The binder covers a patch of the archaeal large ribosomal subunit protein uL24 where helix, strand and loop residues meet, with methionines and leucines lying among lysines and arginines.

Target: MKSKKPKKQRKSQAKKPLHQRKRLVSAHLSKELMESLKRRSIPVRKGDSVKIMRGSFKGKSGKVVKVDLRKASVYIEKITRKKTDGSEVLVPINASNLLVTALDKSDERRLKGTR

Starting binder: RRVRLRLRDESGKVVERSVPFEALKKGRLMSGLWDIYMEASEEMEDFTFRVLDRLYDEARAKAKEMLERGESSASITVPLPDGDEFVTLRIEIQ

Backbone model:
């Protein structure tokens, strides 16, 4: 399983049985959160508030609706595109382009092991 | 005293910030580097959080070296994604 990705790896991305390590999709923390939590990034979860730092939706913010661990993508409330039939679909956003501005605090265990 | 942090890309774009000398002494340069990142990333599309984090790590190490050696300035060069271009951070004690 190697390297790289969008154009050459349709099947190989689906075939990662030898690397069954837990996958996390992490995004960078805001300045305030970095100082408070003493870390630079955190695995993103549904309910987190994020700001998009790059791409067509740069500058927009919203709450995370879904995280796709296989594609390392995040879906954000109201960040959609229209299909040709008029329906709207959420746009996957790469987590490397996101800034976490607020954490969902419904699960206090998410910070364990942050030592 | 103050410390100037000056970031330059290969096109000659410059973003700079000033921080207290105490920040250099304590290795707490992220505040200044964050402000540089927020301004620079509007025009330097390849200036990602990964580049910011590497600059911070290298700047912290360089700050320690500067203090140990009595140096008033130093530079750090970090590659942008894909490695063909670079950014340079100059640290200068005023």
């Amino acid at each position: 399983m190697k390297s790289k990705k969008p154009k050459k790896q349709r099947k190989s991305q689906a075939k990662k049985p030898l690397h069954q390590r837990k996958r996390l999709v992490s995004a960078h923390l805001s300045k305030e959160l970095m100082e408070s939590l003493k870390r630079r990034s955190i695995p993103v979860r549904k309910g987190d508030s994020v700001k998009i730092m790059r791409g067509s939706f740069k500058g927009k913010s919203g709450k995370v609706v879904k995280v796709d661990l296989r594609k390392a993508s995040v879906y954000i409330e109201k960040i959609t595109r229209k299909k040709t039939d008029g329906s709207e679909v959420l746009v996957p956003i790469n987590a490397s382009n996101l800034l976490v501005t607020a954490l969902d605090k419904s699960d206090e265990r998410r910070l364990k092991g942050t030592r | 005293r103050r410390v100037r942090l000056r970031l330059r890309d290969e096109s000659g774009k410059v973003v700079e910030r000033s921080v207290p000398f105490e920040a250099l002494k304590k290795g707490r340069l992220m505040s200044g580097l964050w402000d540089i990142y927020m301004e620079a990333s509007e025009e330097m599309e390849d200036f990602t959080f990964r580049v910011l984090d590497r600059l911070y790590d290298e700047a912290r190490a360089k700050a320690k070296e500067m203090l140990e050696r009595g140096e008033s300035s130093a530079s750090i060069t970090v590659p942008l994604p894909d490695g063909d271009e670079f950014v340079t951070l100059r640290i200068e004690i005023q």

All structures and binding changes here are computational predictions, not observations. Each candidate makes replacements in the best binder so far, the incumbent, and is compared with it.

What comes of changing tyrosine 56 to phenylalanine in the binder's third helix?

Predicted binding is essentially unchanged, so the starting design stays. Without its hydroxyl, the ring still rests against target Arg40 and also meets target Met34, while binder Asp53 loses its packing against that arginine.

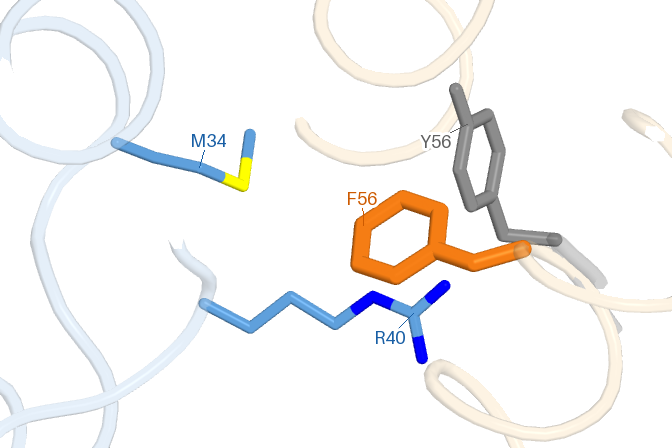
Tyrosine 56 to phenylalanine, with the old side chain gray, the new one orange, and target Met34 and Arg40 blue. In every panel, a dashed line is a polar contact in that particular model; the text goes by what most predictions agree on, which may be fewer bonds.

How does methionine 38 to leucine fare in the second helix?

It ranks lower. The methionine lies against target Met53, and branched leucine may fit there less easily, though the candidate cannot be placed reliably.

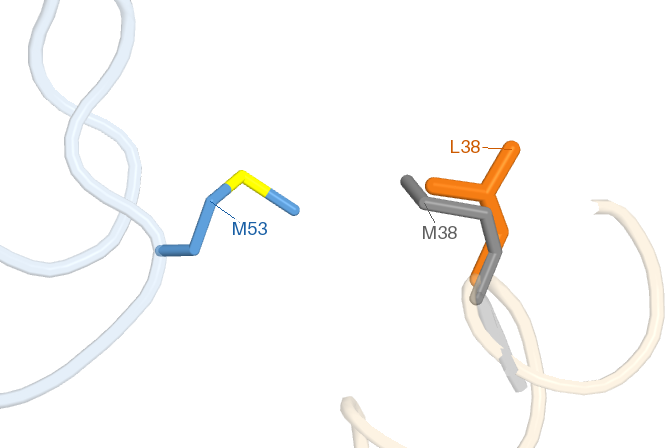
Methionine 38 to leucine, beside target Met53.

What about phenylalanine 86 to glutamate, in the fourth strand?

The ranking holds about level and the incumbent stays. Neither side chain keeps contact with the target.

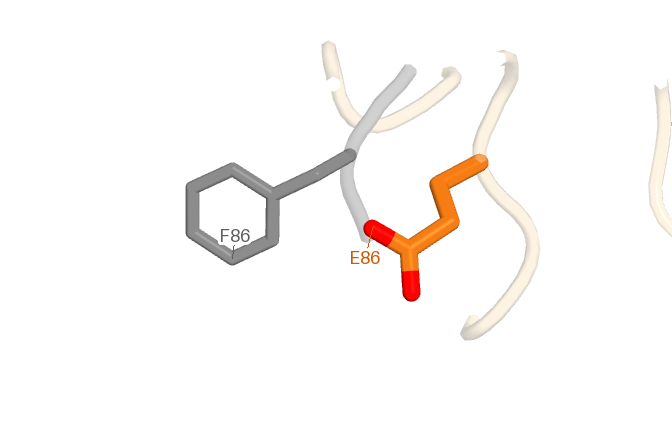
Phenylalanine 86 to glutamate, with no target residue nearby.

What does tryptophan 34 to phenylalanine do in the second helix?

Predicted binding is greatly improved, making this the incumbent. Both rings touch target His28, Ser30, Lys31, Met34 and Leu99, so the smaller may simply fit better. Elsewhere, binder Glu42 gains a backbone hydrogen bond with target Lys58, and binder Asp53 loses packing against target Arg40.

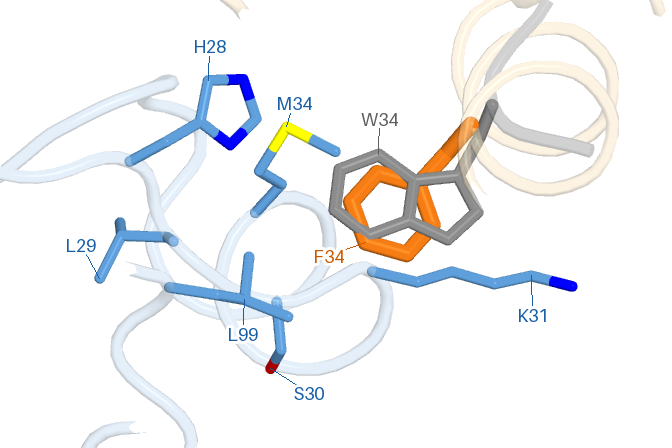
Tryptophan 34 to phenylalanine, among target His28, Ser30, Lys31, Met34 and Leu99.

And glutamate 45 to glutamine, in the loop after the second helix?

This candidate ranks far lower. Glutamate makes a backbone hydrogen bond with target Arg54 and a salt bridge with target Lys58. Its neutral counterpart yields no dependable bound structure, suggesting that the charge matters.

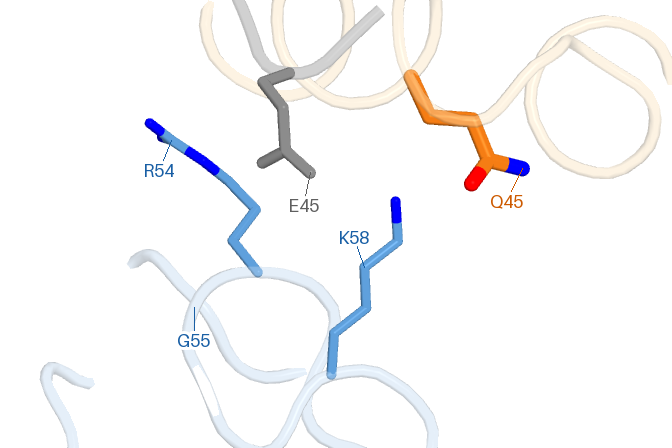
Glutamate 45 to glutamine, overlaid on the earlier pose near target Arg54 and Lys58.

Where does aspartate 9 to serine, in the first strand, rank?

It ranks higher and is carried forward. Neither residue holds a target contact, and binder Arg28 now approaches the similarly charged target Lys38, so the contacts do not explain the gain.

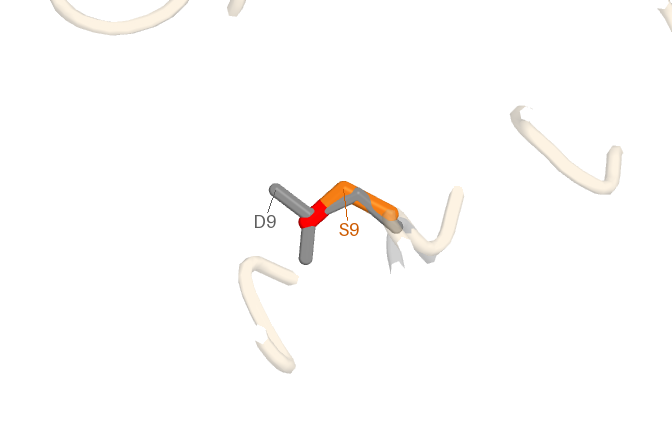
Aspartate 9 to serine, with no target residue in range.

What follows from combining aspartate 35 to alanine, tyrosine 37 to phenylalanine, phenylalanine 49 to alanine and aspartate 53 to tyrosine?

Predicted binding is sharply reduced, and the binder's placement is uncertain. On the incumbent's second helix, Asp35 pairs with target Lys31 and Tyr37 touches target Met53. On its third, Phe49 covers target His28, Met53 and Leu99, and Asp53 pairs with target Arg40. Removing both acids and a ring plausibly hurts, but no replacement can be singled out.

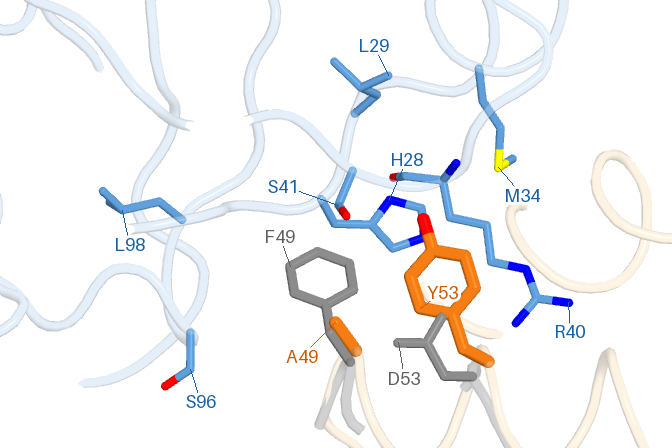
Phenylalanine 49 to alanine and aspartate 53 to tyrosine, overlaid on the earlier pose near target His28 and Arg40.

Suppose the second helix takes arginine 28 to histidine, serine 31 to threonine, aspartate 35 to glutamate and glutamate 42 to phenylalanine?

The candidate ranks much lower. Position 28 sheds its like-charge approach to target Lys38, 31 still hydrogen bonds to target Glu35, and 42 goes from grazing target Lys58 to a backbone hydrogen bond. Position 35 keeps its salt bridge with target Lys31 but loses the packing, and binder Tyr56 parts from target His28 and Met34. These losses may outweigh the rest.

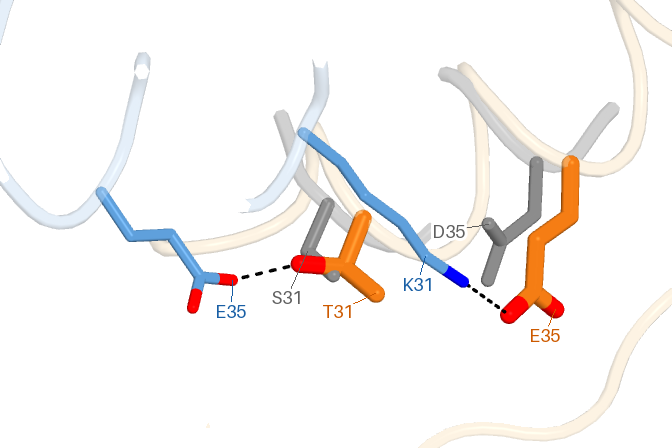
Serine 31 to threonine and aspartate 35 to glutamate, with target Lys31 and Glu35.

How do lysine 25 to arginine, methionine 30 to tryptophan, tyrosine 56 to phenylalanine and arginine 60 to glutamate fare together?

Predicted binding is improved, and all four enter the incumbent. Position 30, in the second helix, keeps target Met34 and trades target Arg40 for Glu35, which also forms a salt bridge with binder Arg28. Position 56 leaves target His28 but retains Met34 and Arg40. Binder Glu60, in the third helix, makes no lasting contact but removes a positive charge near target Arg40, while position 25, in the first, stays off the interface. Better charge matching may contribute, though the credit cannot be divided.

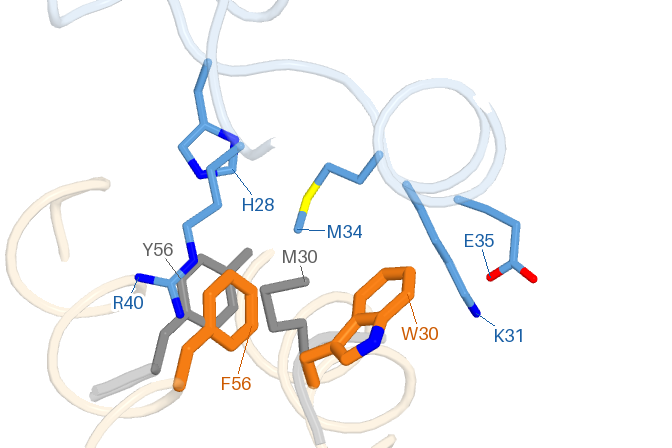
Tyrosine 56 to phenylalanine and methionine 30 to tryptophan, with target His28, Met34, Glu35 and Arg40.

What happens with phenylalanine 56 to glutamine?

Predicted binding is greatly reduced. A ring lying against target Met34 and Arg40 gives way to an amide that hydrogen bonds to the arginine. Other contacts shift too, but the polar bond seems a poor substitute for aromatic packing.

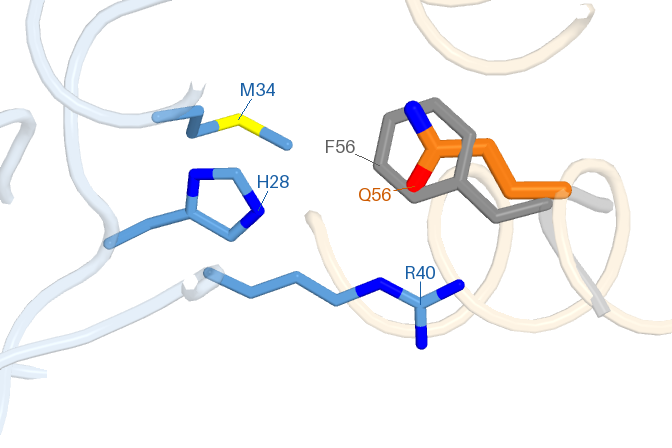
Phenylalanine 56 to glutamine, near target His28, Met34 and Arg40.

How does phenylalanine 34 to tyrosine compare?

It ranks far lower. The ring keeps target Ser30, Lys31 and Met34 and adds a hydrogen bond to that lysine's backbone. However, binder Tyr37 loses target Met53, and binder Ser41 and Glu45 lose target Lys58. Accommodating the hydroxyl may displace the binder.

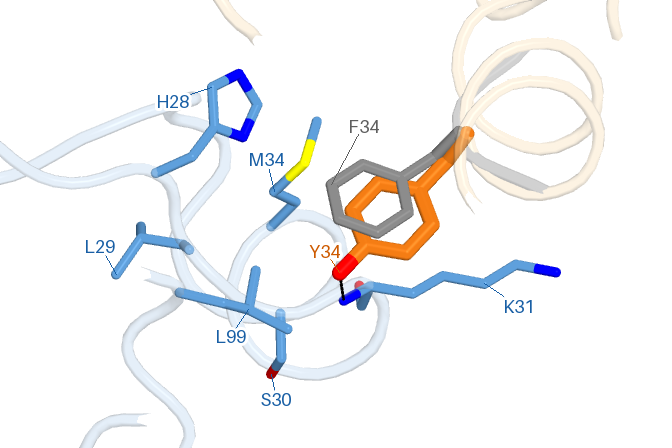
Phenylalanine 34 to tyrosine, with the old binder overlaid on the new pose near target Ser30, Lys31 and Met34.

What is the effect of phenylalanine 49 to leucine, in the third helix?

Predicted binding is reduced. Leucine retains target His28 and Leu99 but misses target Met53, suggesting that it is too small to span this patch.

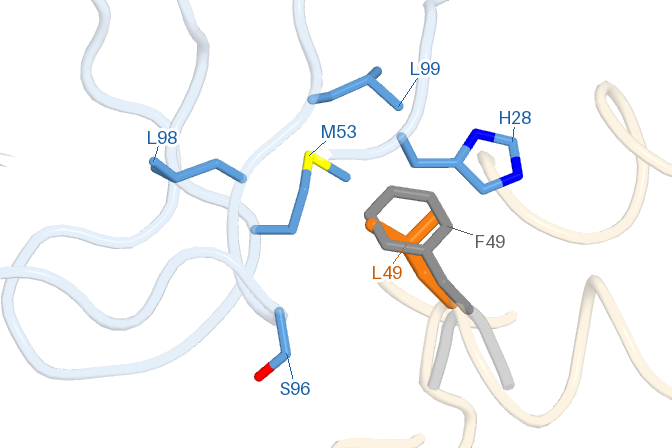
Phenylalanine 49 to leucine, with target His28, Met53 and Leu99.

And changing tryptophan 30 to methionine?

This reversal ranks lower. Methionine touches target Met34 but not Glu35, which also loses its salt bridge with binder Arg28. Despite contacts gained elsewhere, the broader tryptophan appears to suit this target helix better.

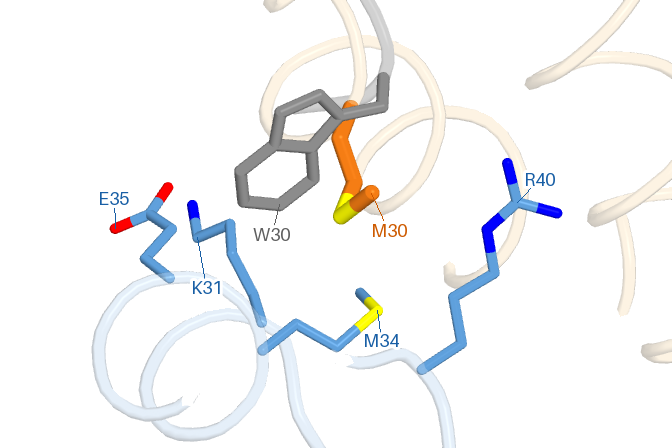
Tryptophan 30 to methionine, near target Met34 and Glu35.

Where does phenylalanine 34 to aspartate land?

It ranks far lower, with no trustworthy placement on the target. Phenylalanine nestles against target Ser30, Lys31 and Met34, and a short, charged side chain probably leaves that space unfilled and is costly to bury.

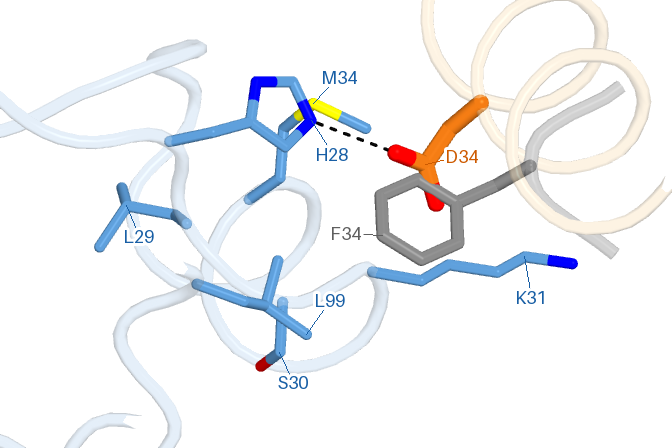
Phenylalanine 34 to aspartate, near target Ser30, Lys31 and Met34.

What does aspartate 46 to alanine do in the loop?

Predicted binding is about the same, and the incumbent stands. Aspartate only brushes target Arg54 and alanine makes no persistent contact, so little seems at stake.

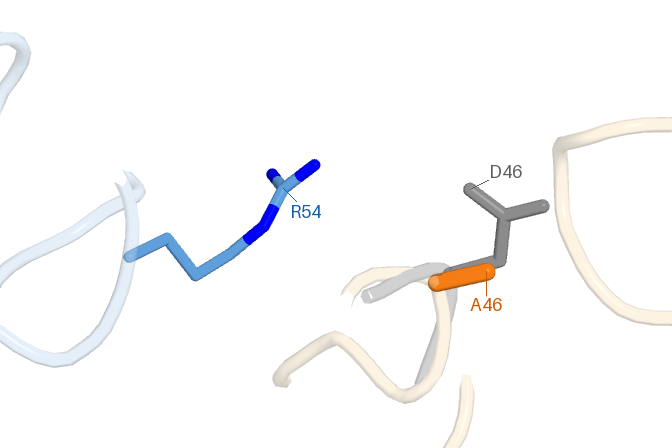
Aspartate 46 to alanine, beside target Arg54.

What of tryptophan 30 to methionine, alanine 40 to lysine, phenylalanine 56 to tyrosine and glutamate 68 to arginine?

Together they rank much lower. Binder Met30 trades target Glu35 for Arg40, and binder Tyr56 regains target His28, while helix positions 40 and 68 remain out of contact. Binder Arg28, Glu42 and Asp53 lose their respective links to target Glu35, Lys58 and His28. Met30 is unfavorable alone and may account for part of the drop.

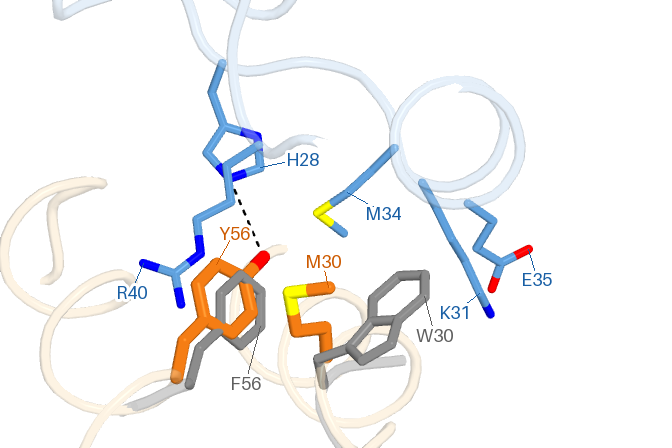
Phenylalanine 56 to tyrosine and tryptophan 30 to methionine, with target His28, Met34, Glu35 and Arg40.

How does the combination of arginine 28 to threonine, serine 31 to methionine, aspartate 35 to glutamine and phenylalanine 56 to valine do?

Predicted binding is steeply reduced, and the bound arrangement is in doubt. In the incumbent, Arg28 pairs with target Glu35, binder Ser31 and Asp35 both engage target Lys31, and binder Phe56 covers target Met34 and Arg40. Giving up these polar partners and the ring likely explains the fall, though their shares are unknown.

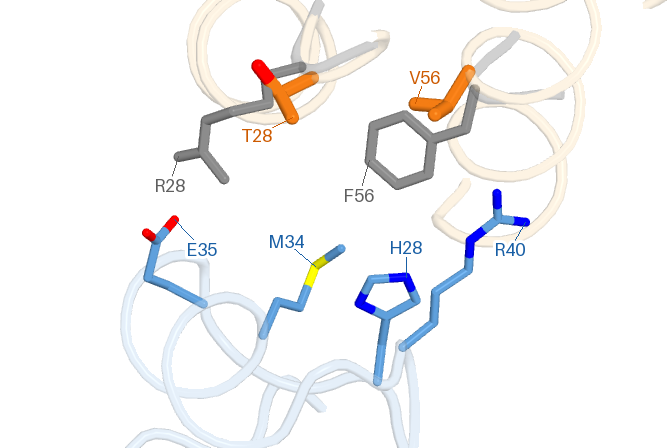
Phenylalanine 56 to valine and arginine 28 to threonine, overlaid on the earlier pose near target Met34, Glu35 and Arg40.

Which design ranks highest overall?

It carries aspartate 9 to serine, lysine 25 to arginine, methionine 30 to tryptophan, tryptophan 34 to phenylalanine, tyrosine 56 to phenylalanine and arginine 60 to glutamate. It ranks far above the start, with a confidently predicted interface.

Final binder: RRVRLRLRSESGKVVERSVPFEALRKGRLWSGLFDIYMEASEEMEDFTFRVLDRLFDEAEAKAKEMLERGESSASITVPLPDGDEFVTLRIEIQ

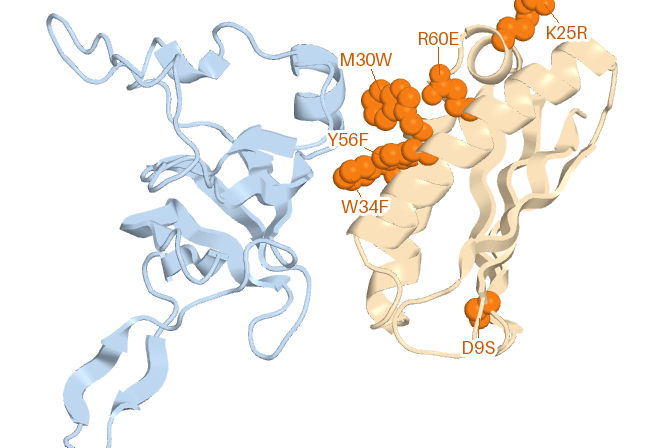
The whole final complex, with the target pale blue, the binder pale orange and the side chains that differ from the start as orange spheres.

What does this target want from a binder?

The predictions favor a nonpolar core on the binder's second and third helices: Trp30, Phe34 and Phe56 around target Met34, and Met38 and Phe49 over target Met53 and Leu99. Around it, they favor acids facing the target's positive charges, with binder Asp35, Glu45 and Asp57 meeting target Lys31, Lys58 and Arg40, although only Glu45 is tested alone.

They disfavor a larger ring, a hydroxyl or an acid at binder position 34, leucine at 38 or 49, methionine at 30, and glutamine at 45 or 56. At 34 and 56, a new hydrogen bond is not predicted to make up for losing a plain phenyl ring.